Scientist: The target is 2-amino-4-hydroxy-6-hydroxymethyldihydropteridine diphosphokinase from Colwelliaceae: MAKVYISIGSNIDKEQQIIASVKALQTEFDNVELSSVYECEPVGFKGDNFYNLVAGVTTDKTPAEVGDFLKSLEKAHGRIDFSKKFSARKMDLDILLYDDLVLTTPVQIPRDEITENAYVLQPLAELAGQLVHPTIQLSYNELWLNYNKTKQFINKIPFNWPEA

The starting binder is: EKLLLIKVRKMKNYPGIPLIDRETNKIYVVQIKRKDDKTLEVEFRDGKTIAFVEEVNKDNEKDLETLKEKLKKILKEEFVKEVMEIIKEQ

Modelled complex:
């Protein structure tokens, strides 16, 4: 069984998509843990704000199998037609970490956005702040403490999960 | 504030120095692997990309100066001094 962290994001129908993403993860994976939900401004374009969170899951799937499942889930829940490189995302699911592995193929792990983007780092540090990045060898708490927070606007928000 | 923040850490497998550029949130790692009693392999990583690797004999002033000059191309002088002191102590 491996411990996997997954980034979840959406800026179209975002409450519905966050709920749908989490339900799909809870059905497919074991021991699903969730960070708080964060609201952040889009980076590099104008558009609606994103909701972002991180999930921690346990699985016997390989990195490739997890990646394939997430990609299939994204496709099922609404790529905008044309698969354009537009920035709007209905459901955006990415593997961040798979145990302490360092991979470039079939998926890139650890994911670069962990240290680049507050909307990944902050929820990851909330959920797994004591864990150490496999190549940088700082904890996610230490990375967040030292992150220049003037670079990206992000706020923790209340979120109403169904079936509480 | 435009400071390159150096965090000196003992790495899991062998000594290393993570360096955080707080202006850009870019992270560098200077990783140190002992080859023998006097010889170190120094790897400078820019994120996941290796910028350079130098083999350094700690007793060889030429090796130390070569490493210092490569560090100066990337790091501020005061941080180069700190990194060089740590490497010499290995």
């Amino acid at each position: 069984m491996a411990k996997v962290y997954i980034s979840i994001g959406s800026n179209i129908d975002k409450e519905q998509q966050i709920i749908a993403s989490v339900k799909a993860l809870q059905t497919e994976f074991d021991n699903v843990e969730l960070s708080s939900v964060y609201e952040c401004e889009p980076v590099g374009f104008k558009g609606d704000n994103f909701y972002n969170l991180v999930a921690g899951v346990t699985t016997d799937k390989t990195p490739a199998e997890v990646g394939d499942f997430l990609k299939s889930l994204e496709k099922a829940h609404g790529r905008i037609d044309f698969s354009k490189k537009f920035s709007a995302r209905k459901m955006d699911l990415d593997i961040l970490l798979y145990d302490d592995l360092v991979l470039t193929t079939p998926v890139q792990i650890p994911r670069d956005e962990i240290t680049e983007n507050a909307y990944v780092l902050q929820p990851l540090a909330e959920l797994a702040g004591q864990l150490v990045h496999p190549t940088i060898q700082l904890s996610y708490n230490e990375l967040w403490l030292n992150y220049n927070k003037t670079k990206q606007f992000i706020n923790k928000i209340p979120f109403n999960w169904p079936e509480a | 504030e435009k400071l390159l923040l150096i965090k000196v850490r003992k790495m899991k497998n062998y000594p290393g120095i993570p360096l955080i550029d707080r202006e850009t949130n870019k992270i560098y790692v200077v990783q140190i692997k002992r080859k023998d009693d006097k010889t170190l392999e120094v790897e400078f990583r820019d994120g996941k990309t290796i910028a350079f690797v130098e083999e350094v004999n700690k007793d060889n002033e030429k090796d130390l100066e070569t490493l210092k000059e490569k560090l100066k191309k990337i790091l501020k002088e005061e941080f180069v001094k700190e990194v060089m002191e740590i490497i010499k102590e290995q």

Colleague: All structures and outcomes here are computed predictions, not measurements.

Scientist: The first trial makes K7I, M11F, R22M and E23T in the binder. K7 grazes target N146, M11 rests against Q137, R22's backbone hydrogen-bonds to N148, and E23 brushes N148 and K151. Does binding improve?

Colleague: No, a predicted regression. The variant has no reliable placement on the target, so its contacts can't tell us which edit is responsible.

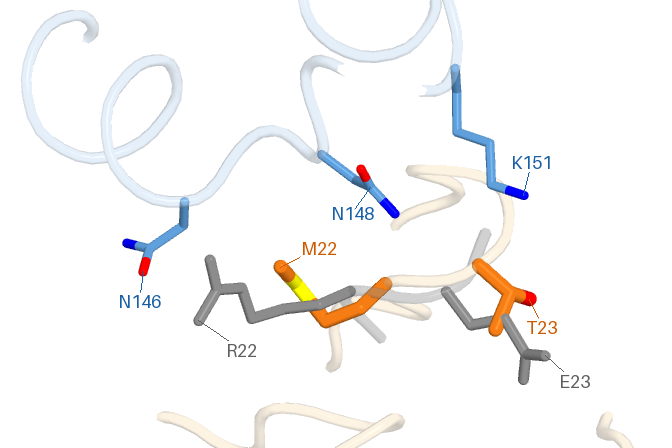
R22M and E23T near target N146, N148 and K151, with old side chains gray, new ones orange and target residues blue. Dashes in these pictures mark polar contacts in a single prediction; the text goes by what most predictions agree on, which may be fewer bonds.

Scientist: Suppose the starting binder acquires R45Y, K48S and T66E. R45 skims target T135, loop residue K48 hydrogen-bonds to Q108 and forms a salt bridge with D112, and T66 has no lasting contact. Which way would binding move?

Colleague: Probably nowhere, so nothing is kept. Y45 and E66 make no consistent contact, and S48 only brushes the target around Q108 and D112. The lysine's salt bridge may therefore be dispensable.

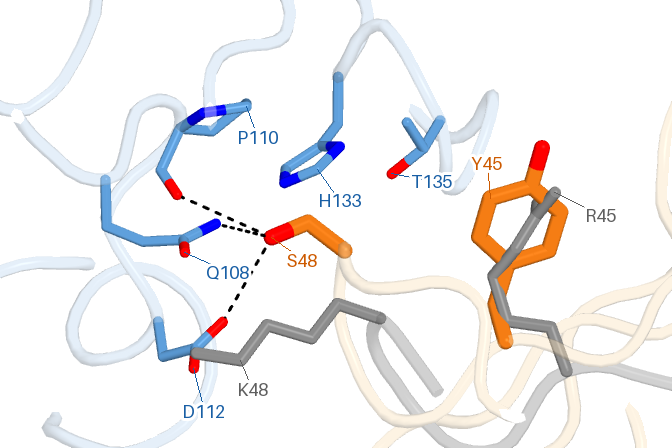
K48S and R45Y with target Q108, P110, D112, H133 and T135.

Scientist: Rate I20V, N25M and K48R. I20 lies against target L138 and N146, N25 meets Y147 and hydrogen-bonds to N148's backbone, and K48 pairs with Q108 and D112.

Colleague: Very harmful, most likely, and the docking becomes uncertain. Valine offers less packing surface and methionine can't replace the amide's hydrogen bond, so either could contribute.

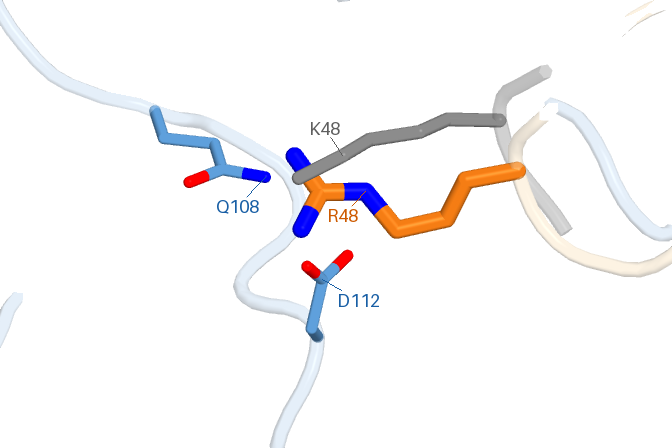
K48R laid onto the earlier design's pose, beside target Q108 and D112.

Scientist: Would K7R, T24Q, I27V and V29W compromise the hold? K7 grazes target N146 and T24 makes no regular contact. On the third strand, I27 touches T115 and I136, and V29 touches I136.

Colleague: Yes, the hold is predicted to weaken, with no dependable binding mode. Tryptophan may be too bulky beside target I136, but it isn't tested alone.

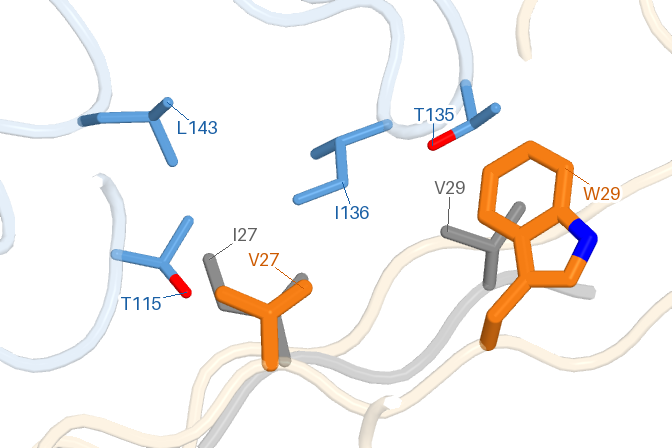
I27V and V29W with target T115, T135, I136 and L143.

Scientist: Do L5G, K7S, R22H and V29K improve binding? L5 and, faintly, K7 touch target N146, R22's backbone bonds to N148, and V29 meets I136.

Colleague: No, a large predicted regression, with the complex unresolved. Glycine may destabilize the first strand, and lysine puts a charge by the target's nonpolar I136. The starting binder remains the working design.

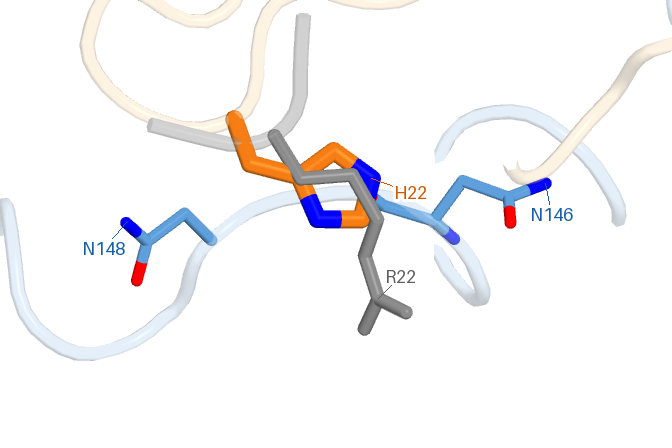
R22H beside target N146 and N148.

Scientist: Where would binding go with L5F, I27V, T39S and K48S? L5 contacts target N146, I27 contacts T115 and I136, T39 has no regular partner, and K48 engages Q108 and D112.

Colleague: Upward, most likely, and all four enter the working design. S48 hydrogen-bonds to target Q108 and D112, V27 keeps both its partners, and F5 and S39 make no stable contact. N25 gains a hydrogen bond to target Y147, while I20 loses L138. Smaller side chains may let the binder settle differently, though I27V and K48S each appeared earlier without a gain, so context seems to matter.

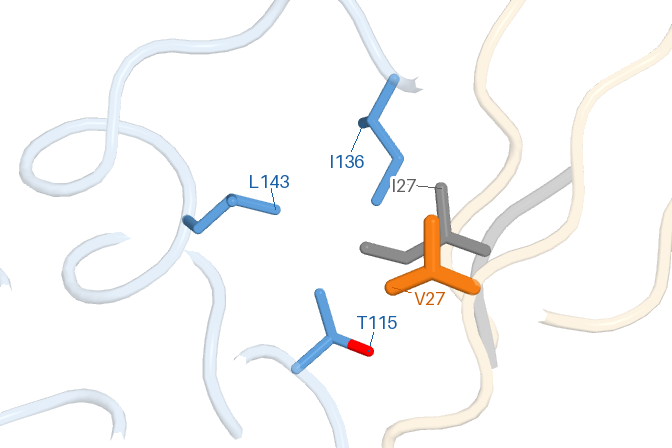
I27V among target T115, I136 and L143.

Scientist: How would you rate K12P, P18G and L19M? Only P18, on the second strand, consistently touches the target, at L138.

Colleague: Strongly harmful, most likely, with no convincing fit. Glycine removes the ring that meets target L138, and a new proline could distort the binder's loop.

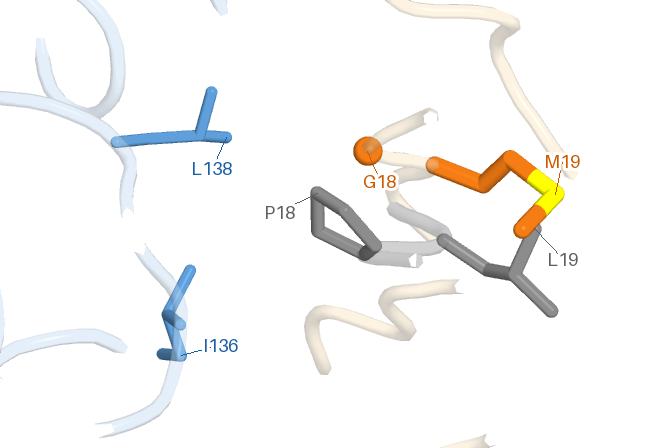
P18G and L19M near target I136 and L138.

Scientist: Would V29S, R45Y and T49R loosen the hold? V29 leans on target I136, while R45 and T49 currently have no steady partners.

Colleague: Unlikely; it would probably tighten, and all three are carried forward. S29 still touches target I136 and hydrogen-bonds to T135's backbone. Y45 now rests on T135, and R49 hydrogen-bonds to Q108 and forms a salt bridge with D112. F5 also reaches target L138, and R9 bonds to Q137's backbone. Plausibly, serine satisfies an exposed backbone group while arginine restores the charge pairing lost with K48.

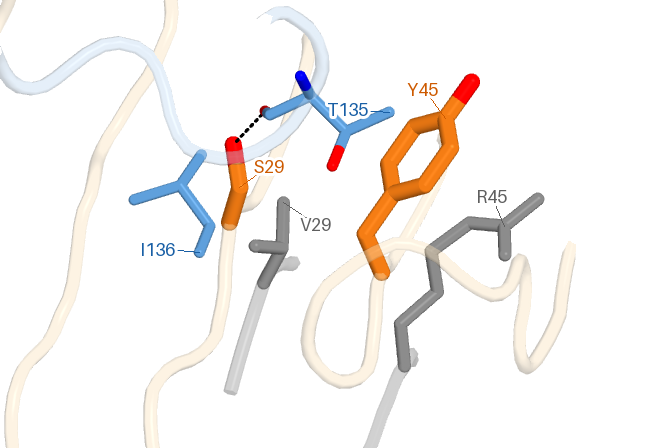
V29S and R45Y beside target T135 and I136.

Scientist: Are P18W, S48Y and R49L an improvement? P18 sits against target I136 and L138, S48 bonds to Q108 and P110's backbone, and R49 engages Q108 and D112.

Colleague: No, a steep predicted regression, and the binder's position is uncertain. Leucine can't form the salt bridge, and both aromatic rings may crowd places that held small residues.

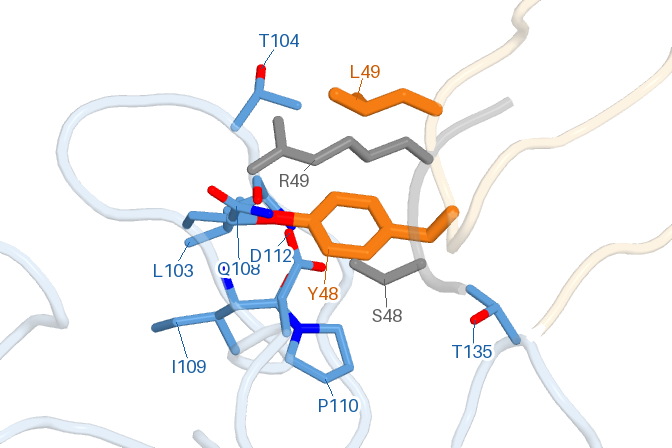
S48Y and R49L with target residues including Q108, P110 and D112.

Scientist: Imagine the working design takes F5Y, V27I and S48N. F5 covers target L138 and N146, V27 meets T115, I136 and L143, and S48 bonds to Q108 and P110. Which way does binding go?

Colleague: Sharply downward, most likely, leaving no trustworthy arrangement. Each side chain grows slightly, which might disturb a close fit. But the starting binder accommodates I27, so size alone is an incomplete explanation.

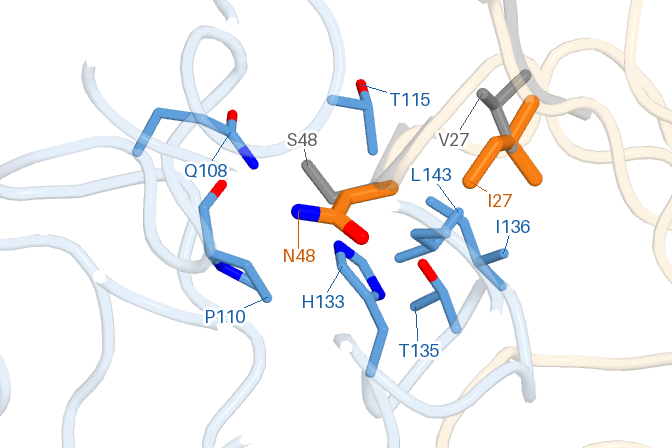
S48N and V27I laid onto the earlier pose, with target residues including Q108, P110, T115 and I136.

Scientist: Rate F5V, R9W and I20P. F5 and I20 both touch target L138 and N146. R9 bonds to Q137's backbone and forms a salt bridge with E142.

Colleague: Very harmful, most likely, with no clear docking. Tryptophan gives up the charge, valine has less reach, and proline removes a backbone hydrogen-bond donor from a strand. Any of these could matter.

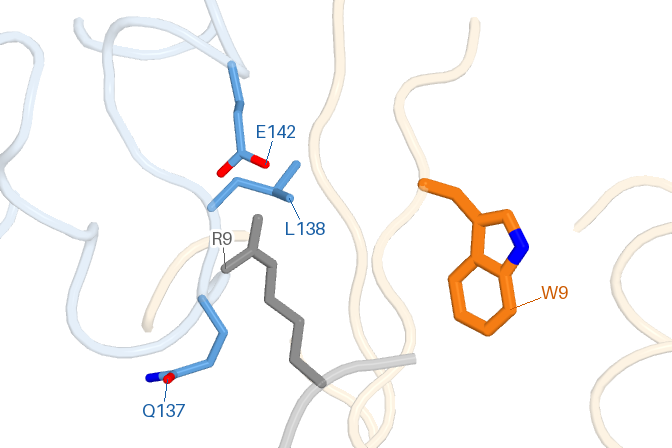
R9W laid onto the earlier pose, near target Q137, L138 and E142.

Scientist: Would Y14K alone compromise the hold? Y14 lies in a loop, without sustained target contact.

Colleague: Unlikely; the hold is predicted to tighten, so K14 joins the working design. It only grazes target Q137, while binder Q31 gains packing against that residue. The gain belongs to this edit, though such sparse contacts don't really explain it.

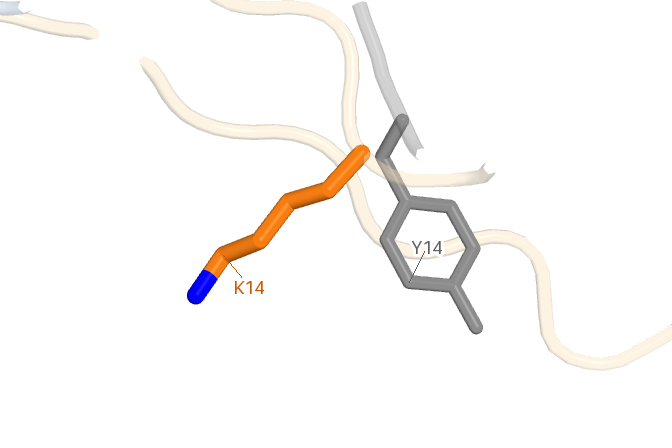
Y14K, with no target residue close enough to be drawn.

Scientist: Does binding improve with P18E, E23M, S29G and Q31N? P18 touches target I136 and L138, E23's backbone bonds to K151, and S29 and Q31 both bond to T135's backbone.

Colleague: No, a severe predicted regression, without a credible bound position. Glutamate brings charge to a nonpolar patch, glycine loses the hydroxyl, and asparagine may fall short of target T135. All three replacements of P18 fare badly, though always alongside other edits.

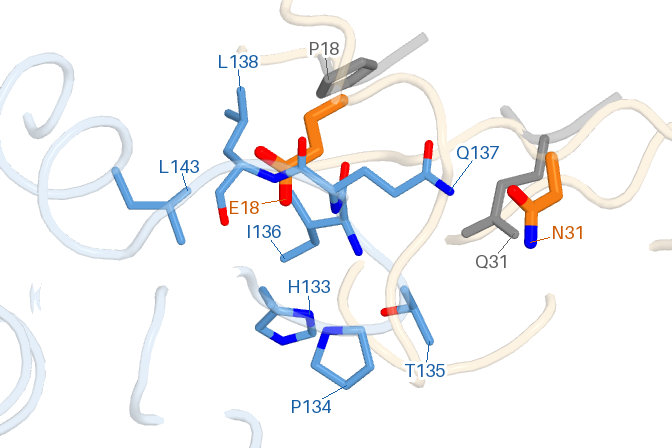
P18E and Q31N laid onto the earlier pose, with target residues including T135, I136, Q137 and L138.

Scientist: Which direction would P15L, G16A and T66E take binding? P15 and G16, on the second strand, just brush target Q137. The helix residue T66 has no persistent contact.

Colleague: Upward, most likely, and the working design keeps all three. A16 packs against target Q137, whereas L15 and E66 make no lasting contact. R9 trades its salt bridge with target E142 for packing on V132, S29 adds a bond to I136's backbone, and Q31 leaves Q137. Alanine's methyl may fill a small gap, but its contribution isn't isolated.

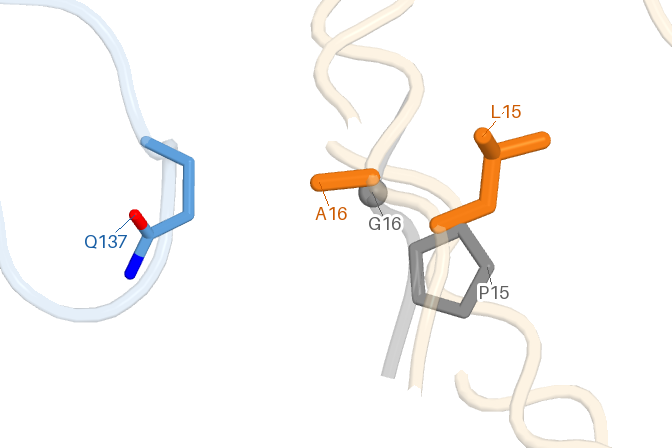
G16A and P15L beside target Q137.

Scientist: How do A51M, K76P and E89A rate? None of the original residues reliably touches the target.

Colleague: Neutral, most likely, and they aren't kept. Their replacements make no regular contact either, which probably explains the flat result.

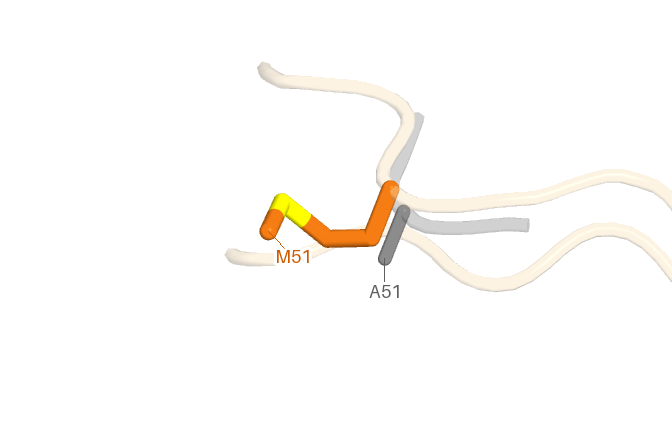
A51M, with no target residue near enough to be drawn.

Scientist: Which design is best overall?

Colleague: The one carrying L5F, Y14K, P15L, G16A, I27V, V29S, T39S, R45Y, K48S, T49R and T66E. Its modelled interface is confident, and it is predicted to bind far better than the start: EKLLFIKVRKMKNKLAIPLIDRETNKVYSVQIKRKDDKSLEVEFYDGSRIAFVEEVNKDNEKDLEELKEKLKKILKEEFVKEVMEIIKEQ

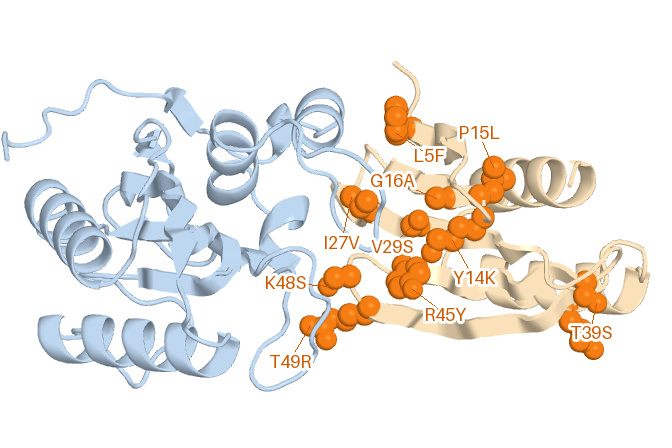
The final complex, target pale blue and binder pale orange, with side chains that differ from the start as orange spheres.

Scientist: What does this target want from a binder?

Colleague: The predictions favor nonpolar strand residues, F5, P18, I20 and V27, over the target's I136, L138, L143 and N146, with a small A16 against Q137. They favor hydrogen-bonding side chains at binder positions 9, 25, 29 and 31, facing the target's backbone at T135 through Q137 and at N148, with Y45 resting on T135.

A small polar S48 beside a positive R49 suits the target's Q108, P110 and D112. Binder K7 pairs with target E142 in the final model, and lysine is favored over tyrosine at binder position 14.

They argue against bulky aromatics at binder positions 9, 18, 29 and 48, charges facing target I136 and L138, and new glycines or prolines in the contacting strands. Those cautions come from combined edits, so each remains an inference.